Tuning an antibody Fv against a DUF4258 domain-containing protein

One lysine stands out at the binding site on the DUF4258 domain-containing protein of Thiocapsa imhoffii. It projects from a helix rich in positive charges, and the starting antibody Fv held it with both a salt bridge and backbone hydrogen bonds. Every structure and binding effect described here was computed, not measured.

Target sequence: MRDCKIRPPFSLSCRRGADSLSRASEASGSGLAMDFILTDHANKRCLKRRIQVDWIRQALQHPARIESDAEDDSLVHVLYPVPERVFRILRVIYNETVDPVSIVTAYFDDEVTDL

Starting Fv: VH: QVQLQESGPGLVKPSQTLSLTCTVSGGSISSRDYDWSWIRQPPGKGLEWIGVIFFLGATDYSPSLKSRVSISWDTSKNQFSLKLSSVTPADTAVYYCARDDTEILGVGLDYWGQGTMVTVSS VL: QSALTQPPSVSGTPGQSVTISCAGANNDVGYLEYVSWYQQLPGTAPKLMIYKVSERPSGIPDRFSGSKSGNTASLTISGLQAEDEADYYCASLDDLDAVVFGTGTKLTVL

This is the structural model for those sequences.
Amino acid sequence: MRDCKIRPPFSLSCRRGADSLSRASEASGSGLAMDFILTDHANKRCLKRRIQVDWIRQALQHPARIESDAEDDSLVHVLYPVPERVFRILRVIYNETVDPVSIVTAYFDDEVTDL
Amino acid sequence: QVQLQESGPGLVKPSQTLSLTCTVSGGSISSRDYDWSWIRQPPGKGLEWIGVIFFLGATDYSPSLKSRVSISWDTSKNQFSLKLSSVTPADTAVYYCARDDTEILGVGLDYWGQGTMVTVSS
Amino acid sequence: QSALTQPPSVSGTPGQSVTISCAGANNDVGYLEYVSWYQQLPGTAPKLMIYKVSERPSGIPDRFSGSKSGNTASLTISGLQAEDEADYYCASLDDLDAVVFGTGTKLTVL
Repeated sequence: MRDCKIRPPFSLSCRRGADSLSRASEASGSGLAMDFILTDHANKRCLKRRIQVDWIRQALQHPARIESDAEDDSLVHVLYPVPERVFRILRVIYNETVDPVSIVTAYFDDEVTDL
Repeated sequence: QVQLQESGPGLVKPSQTLSLTCTVSGGSISSRDYDWSWIRQPPGKGLEWIGVIFFLGATDYSPSLKSRVSISWDTSKNQFSLKLSSVTPADTAVYYCARDDTEILGVGLDYWGQGTMVTVSS
Repeated sequence: QSALTQPPSVSGTPGQSVTISCAGANNDVGYLEYVSWYQQLPGTAPKLMIYKVSERPSGIPDRFSGSKSGNTASLTISGLQAEDEADYYCASLDDLDAVVFGTGTKLTVL
């Protein structure tokens, strides 16, 4: 069986503010990167759930698993074990149909046991 | 103006599953602005958070109850529900549903149901 | 992590100020970053009185105030009134983002 890898070429960029995008500088040398949008509402949810934007950036750059949403074809789930939280699994859900991609939500999914 | 109301049987036998429903009026439970929690209070004792359901049907549970609890919703009926399996008399409590406003950092349980007493007894 | 620790009871006379403390476990400062406070009158559901350490929802009198120092949050009720007699709970998130309530404090107005 062939090794099938789906790796988005992300360079994360996040803007802050009421309607702003959060942007990070390009992290790797010759690799191209895609920005992501963290709207003011999505940012406030991350603050409430105590999720750092850097963990979202790392999840997009180094996903341990990528899943399709069961009900909405526009949504993609990425799973990333966060070392700073004793490798709890962060689930990041984003809309792939817009450019840059839009972070819809993120949370620690402690039900995931098969990474 | 949002209102929450608990419903379900007031008496449950040991080893059975406690099942409660919270009906929400005055707002949509599927809104990304709010999380929806269950809390209980044994007679004469303090408050204990059970779990939450939030945007896209995601759930999170108290570690002490996680193995026995399930929270789900039916967004077409604007209801969310609690199931607690294998109950014992220690699960006797007033059960509350409550809304948690995501704009409130930390714990922002701003609207509560009136509570419903559930007794676990033979 | 255990519940947030509160004194079991406090008392005061009308017009005085009382303070109710809420302490996290040793060095759990992040648990008290955004403490909220709830009042529970006898036979009723809890009511949100303070959020984000010191913010009052609309309709809450300014004689209710909150503060935090180190690993301890405080609710202060000034100008104490008979209707303030109730149970009071603090709440915060633990390191797993679970909601943790304090042990509760019965306030008696003498």

Numbering runs sequentially along each chain instead of following an antibody scheme. Binder residues are marked VH or VL, and unmarked residues belong to the target.

That lysine, Lys48, was surrounded by CDR-H3. Nearby, CDR-H1 met Arg45, CDR-H2 lay against the strand residues Ile93, Val104, Thr105 and Tyr107, and the acidic CDR-L3 faced Arg50, Arg85 and Arg88. Each step made substitutions in the template, meaning the best design so far, and was judged against it.

Step 1. VH phenylalanine 54 to serine was paired with VH phenylalanine 55 to tyrosine, both in CDR-H2. The first ring had rested against Arg45, Arg49 and Tyr107, the second against Val104 and Thr105. Predicted affinity decreased, and the template was kept. VH Ser54 only grazed Arg45, while VH Tyr55 lay against His41. The lost packing probably outweighed new salt bridges from VH Asp60 to Arg88 and from VH Lys66 to Asp110.

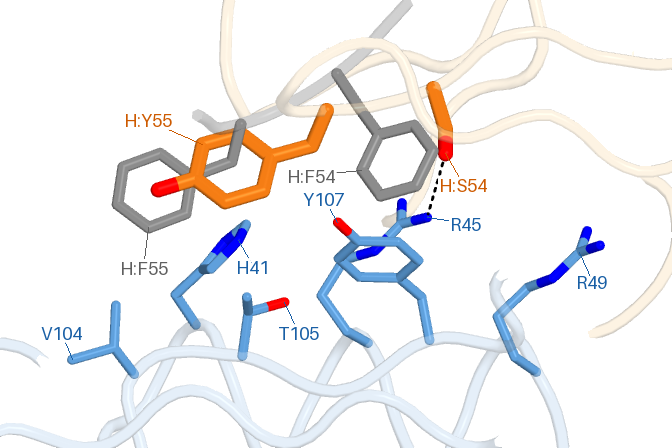
VH phenylalanine 54 to serine and phenylalanine 55 to tyrosine, with old side chains gray, new ones orange, and target residues including His41, Arg45 and Tyr107 blue. The close-ups each come from a single predicted structure, whose polar contacts are dashed; the discussion ignores those that don't recur across predictions.

Step 2. The same rings, which covered the helix arginines and the neighboring strand, were changed again: VH phenylalanine 54 to leucine and VH phenylalanine 55 to threonine. The pair was computed to be unfavorable. VH Leu54 kept only Tyr107, and VH Thr55 scarcely reached His41, Arg45 and Thr105. These smaller side chains apparently gave up contact surface without offering anything in exchange.

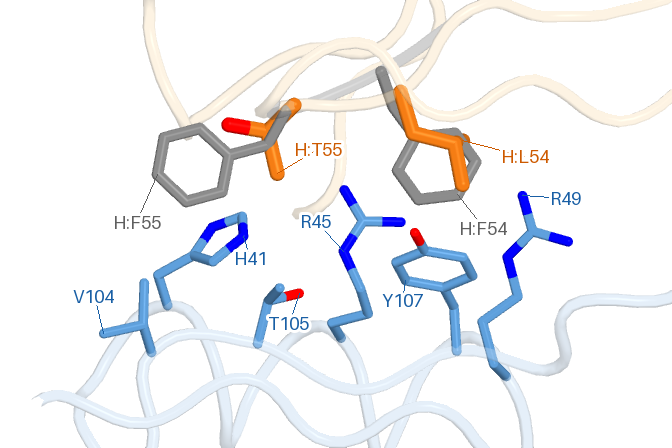
VH phenylalanine 54 to leucine and phenylalanine 55 to threonine, near Arg45, Thr105 and Tyr107.

Step 3. This step combined VH leucine 56 to tyrosine and VH alanine 58 to leucine in CDR-H2 with VL leucine 96 to methionine in CDR-L3. The original residues had touched Ile93, Tyr107 and Arg88, respectively. The combination was predicted to impair binding. VH Leu58 and VL Met96 preserved their predecessors' contacts, but VH Tyr56 left Ile93 and merely brushed Leu75. Losing that hydrophobic contact is a plausible cause, though it was not isolated.

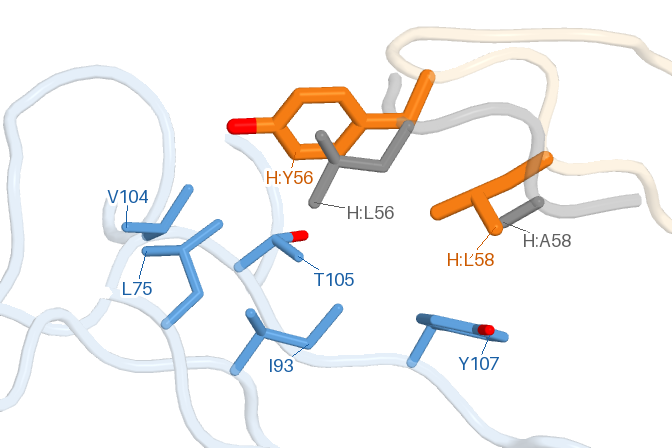
VH leucine 56 to tyrosine and alanine 58 to leucine, with Leu75, Ile93 and Tyr107.

Step 4. VH tyrosine 61 to phenylalanine in CDR-H2 accompanied VH glutamate 103 to aspartate and VH glycine 108 to lysine in CDR-H3. The glutamate had formed a salt bridge with Lys44, while the tyrosine lightly touched Glu111 and the glycine Lys48. Predicted affinity decreased sharply. No reliable model of the complex emerged, so the new contacts are unknown. A lysine introduced so near Lys48 may have brought both crowding and repulsion.

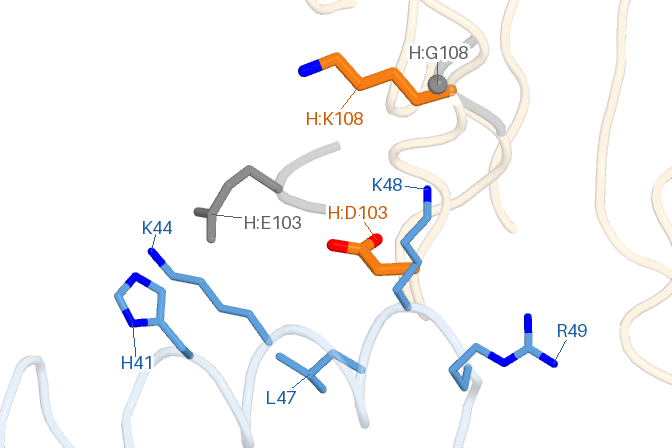
VH glutamate 103 to aspartate and glycine 108 to lysine, overlaid on the template's pose near Lys44 and Lys48.

Step 5. The substitutions were VH aspartate 35 to serine in CDR-H1, VH leucine 105 to aspartate in CDR-H3 and VL aspartate 94 to valine in CDR-L3. In that order, the old residues had supplied a salt bridge to Arg45, packing against Leu47 and Lys48, and a backbone hydrogen bond to Arg50. The set was predicted to be severely damaging, and the Fv could not be placed with confidence. Removing a charge pair while putting a carboxylate beside hydrophobic Leu47 could account for this.

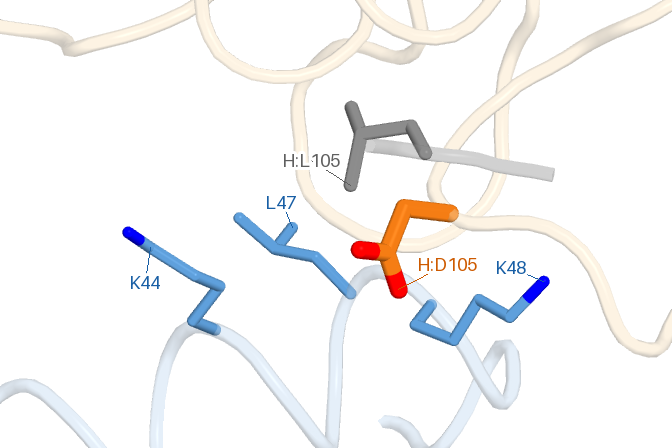
VH leucine 105 to aspartate, beside Lys44, Leu47 and Lys48.

Step 6. VH glutamate 103 to arginine was made together with VL leucine 93 to valine in CDR-L3. The glutamate had paired with Lys44, and the leucine had made glancing contact with Lys48 and Arg50. The result was computed to be highly unfavorable. The binding geometry was uncertain, but an arginine facing Lys44 would be expected to turn attraction into repulsion.

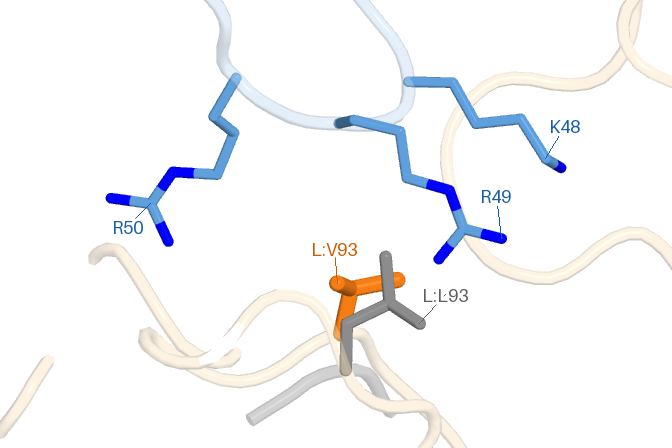
VL leucine 93 to valine, near Lys48, Arg49 and Arg50.

Step 7. Next came VH phenylalanine 55 to tryptophan, at the contact with Val104 and Thr105, and VH aspartate 100 to valine, at the CDR-H3 salt bridge to Lys48. Together they were predicted to impair binding greatly, and no dependable pose was found. Depriving the enclosed Lys48 of its countercharge was probably costly, although the bulkier tryptophan may have contributed.

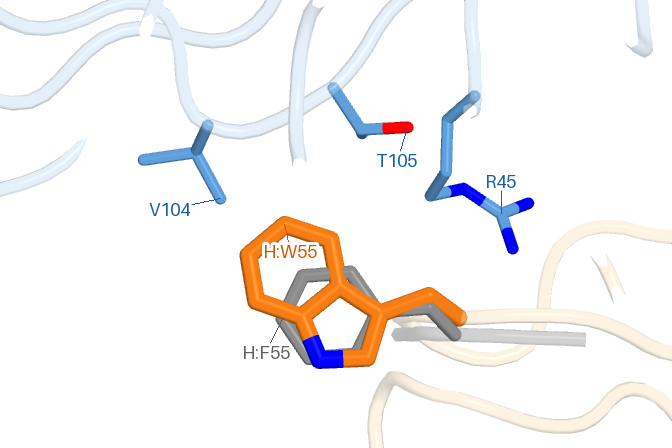
VH phenylalanine 55 to tryptophan, overlaid on the template's pose with Arg45, Val104 and Thr105.

Step 8. VH phenylalanine 55 to proline was joined by VL leucine 96 to tyrosine. The phenylalanine had covered Val104 and Thr105, and the leucine had held Arg88 through packing and a backbone hydrogen bond. Predicted affinity decreased. VL Tyr96 retained both interactions, whereas VH Pro55 only skimmed His41 and Arg45. Proline, which is small and restricts the backbone, seems the likelier cause.

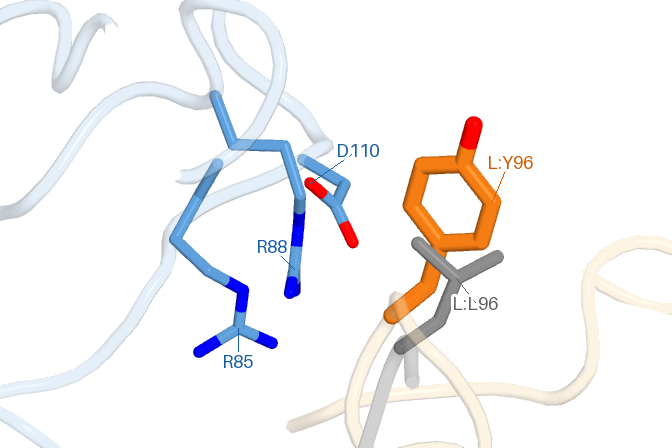
VL leucine 96 to tyrosine, with Arg85, Arg88 and Asp110.

Step 9. VL leucine 96 to tyrosine, at the Arg88 contact, was now combined with VH aspartate 35 to leucine, at the salt bridge to Arg45. This pairing was predicted to be very damaging and yielded no trustworthy structure. Since the same tyrosine had accompanied a milder loss in step 8, suspicion falls on the removal of VH Asp35, a feature shared with step 5.

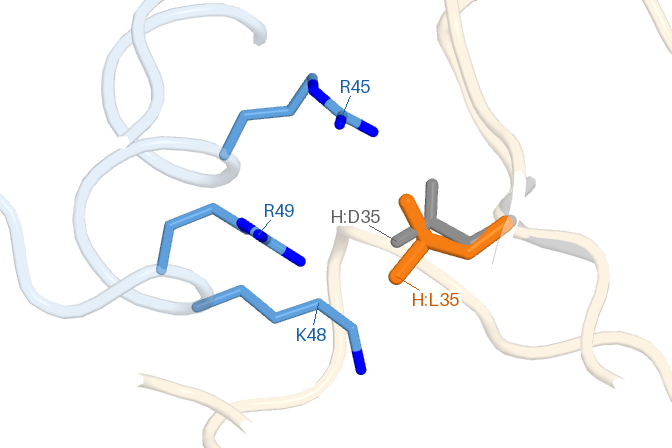
VH aspartate 35 to leucine, overlaid on the template's pose near Arg45, Lys48 and Arg49.

Step 10. VH leucine 56 to phenylalanine and VL leucine 96 to isoleucine altered the residues lying against Ile93 and Arg88, respectively. The variant was computed to be unfavorable. VL Ile96 held on to Arg88 and VL Tyr34 gained contact with Arg50, but VH Phe56 moved to Arg45, Thr105 and Tyr107. Meanwhile VH Phe54 lost Tyr107 and VH Phe55 lost Val104, suggesting that the added ring competed with its neighbors.

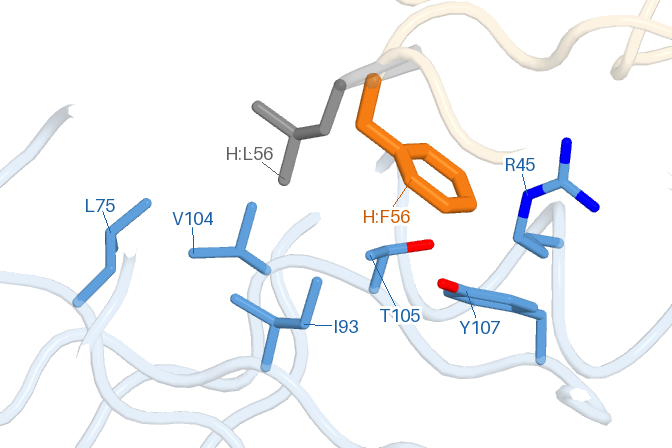
VH leucine 56 to phenylalanine, among Arg45, Ile93, Thr105 and Tyr107.

Step 11. VH phenylalanine 54 to tyrosine changed the ring touching Arg45, Arg49 and Tyr107, and VL leucine 96 to proline changed a partner of Arg88. These substitutions were predicted to impair binding. VH Tyr54 packed only against Arg49, and VH Leu105 lost Leu47, although VH Lys66 gained a salt bridge to Asp110. VL Pro96 still touched Arg88, but CDR-L3 lost its backbone hydrogen bonds to Arg50, Arg85 and Arg88. Proline lacks an amide hydrogen and may also have reshaped the loop.

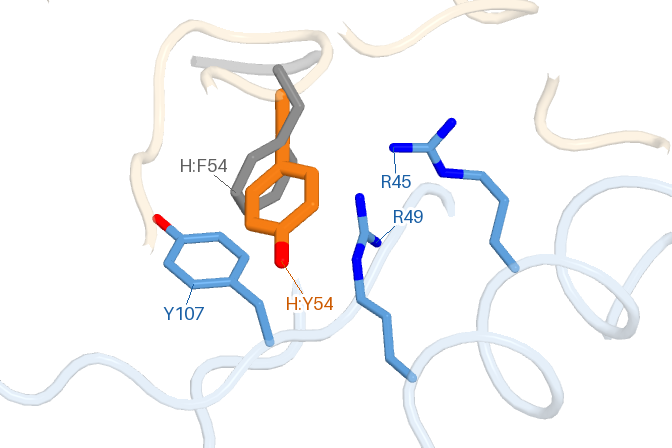
VH phenylalanine 54 to tyrosine, with Arg45, Arg49 and Tyr107.

Step 12. VH tyrosine 34 to tryptophan in CDR-H1 was combined with VH alanine 58 to asparagine and VH glutamate 103 to aspartate. The tyrosine had made no stable contact, the alanine had touched Tyr107, and the glutamate had paired with Lys44. The set was predicted to be advantageous, and this variant became the template. VH Trp34 grazed Arg45, while VH Asn58 and VH Asp103 kept the earlier contacts. VH Phe55 gained Arg45, and VH Phe54 lost Tyr107. These small shifts do not explain the gain, but they suggest that VH Asp103 was not the main problem in step 4.

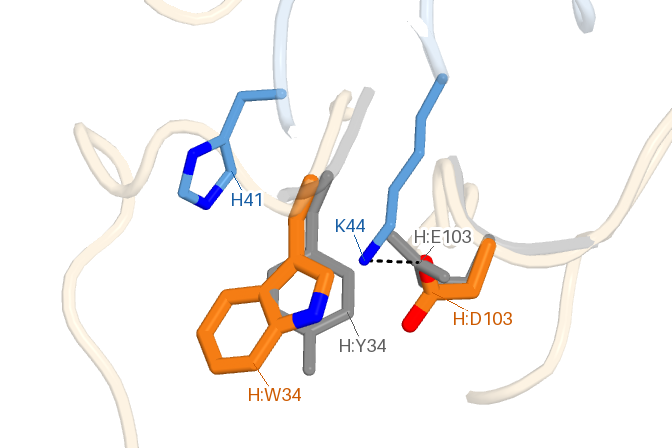
VH tyrosine 34 to tryptophan and glutamate 103 to aspartate, with His41 and Lys44.

Step 13. The new template received VH phenylalanine 54 to serine, VL aspartate 95 to tyrosine and VL aspartate 97 to tryptophan. Here the phenylalanine had rested on Arg49, and VL Asp95 had made a backbone hydrogen bond to Arg85. VL Asp97 had made one to Arg49, along with salt bridges to Arg85 and Arg88. Predicted affinity decreased steeply, with no credible pose to inspect. Large aromatic groups probably suited this arginine cluster poorly compared with compact acids.

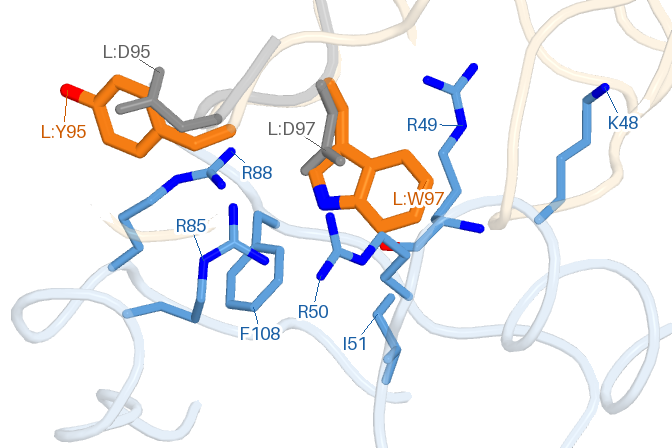
VL aspartate 95 to tyrosine and aspartate 97 to tryptophan, overlaid on the template's pose near Arg49, Arg85 and Arg88.

Step 14. VH phenylalanine 54 to glutamate was paired with VH aspartate 60 to lysine, also in CDR-H2. The ring had leaned on Arg49, and the aspartate had no lasting contact in this template. The pair was predicted to improve binding and was carried forward. VH Glu54 formed salt bridges with Arg45 and Arg49, and VH Lys60 formed one with Asp110 despite lying near Arg88. VH Asp35 also reached Arg49, while VL Asp97 lost its hydrogen bond there. Unlike serine, leucine or tyrosine, glutamate could repay the lost phenylalanine with charge pairing, though its share of the gain was not isolated.

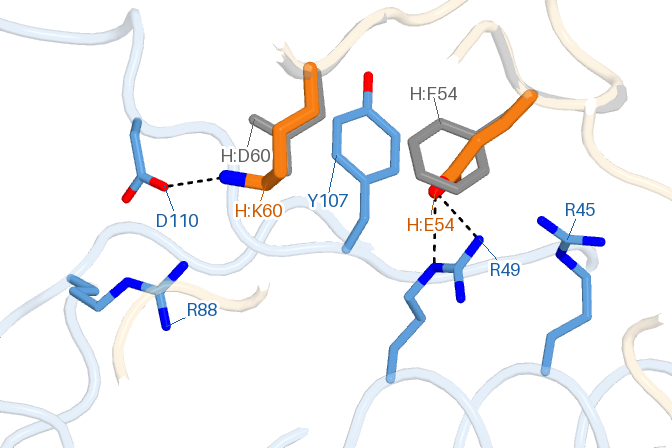
VH phenylalanine 54 to glutamate and aspartate 60 to lysine, with Arg45, Arg49, Arg88 and Asp110.

Step 15. VH arginine 32 to glutamate in CDR-H1 came with VH threonine 102 to isoleucine in CDR-H3. The arginine had lain against His41 and made backbone hydrogen bonds to it and Arg45, while the threonine had touched Lys48. Predicted affinity increased, and both substitutions were kept. VH Glu32 retained only the His41 contacts, and VH Ile102 spanned His41, Lys44 and Lys48. VH Glu54 gained packing against Arg45, as did VL Asp97 against Arg49. Broader helix coverage and less positive charge may have outweighed the losses: VH Phe55 left Val104 and Thr105, and VH Asp103 gave up its salt bridge.

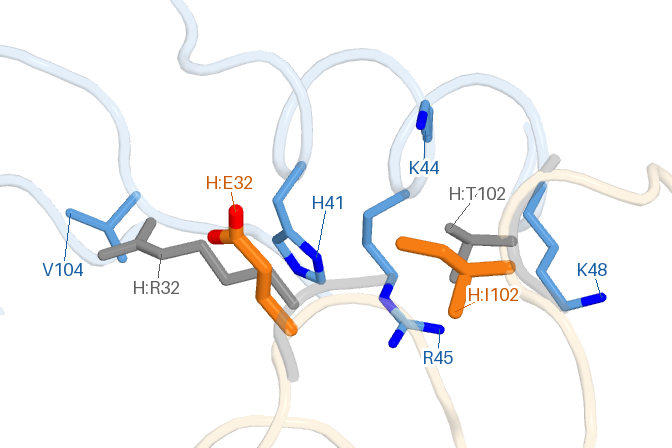
VH arginine 32 to glutamate and threonine 102 to isoleucine, near His41, Lys44, Arg45 and Lys48.

The best design combined the substitutions of steps 12, 14 and 15, all in VH. Its predicted binding was far better than that of the starting Fv, and its interface was modelled with confidence.

Final Fv: VH: QVQLQESGPGLVKPSQTLSLTCTVSGGSISSEDWDWSWIRQPPGKGLEWIGVIEFLGNTKYSPSLKSRVSISWDTSKNQFSLKLSSVTPADTAVYYCARDDIDILGVGLDYWGQGTMVTVSS VL: QSALTQPPSVSGTPGQSVTISCAGANNDVGYLEYVSWYQQLPGTAPKLMIYKVSERPSGIPDRFSGSKSGNTASLTISGLQAEDEADYYCASLDDLDAVVFGTGTKLTVL

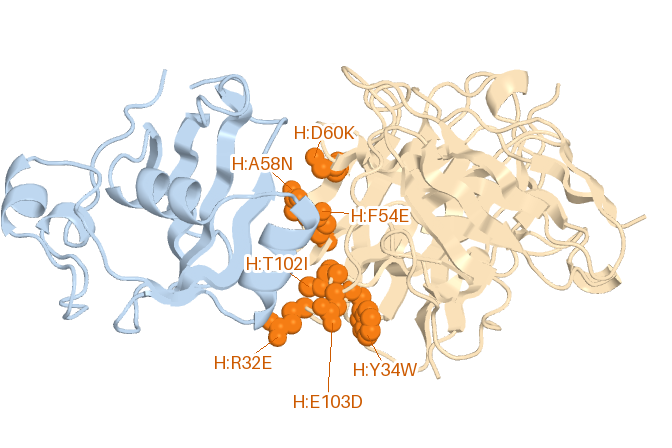
The whole final complex, with the target pale blue, the binder pale orange, and side chains that differ from the start as orange spheres.

Overall, the predictions favored a largely acidic binder surface matched to the target's positive charges. At its center, VH Asp100 paired with Lys48, supported by backbone hydrogen bonds from VH Asp101, VH Ile104 and VH Gly106. Carboxylates at VH 35 and VH 54 engaged Arg45 and Arg49, and the aspartates of CDR-L3 met Arg50 and Arg85. Lysines fitted where the target offered an acid, with VH Lys60 at Asp110 and the framework residue VH Lys66 at Glu111.

The predictions also favored hydrophobic side chains along the helix, namely VH Phe55, VH Ile102 and VH Leu105, and no variant replacing VH Leu56 or VL Leu96 came out ahead. They disfavored variants that removed the acids at VH 35, VH 100, VL 95 or VL 97, put positive charges beside Lys44 or Lys48, or introduced prolines into the contact loops. Because substitutions always came in groups, each of these preferences remains an inference.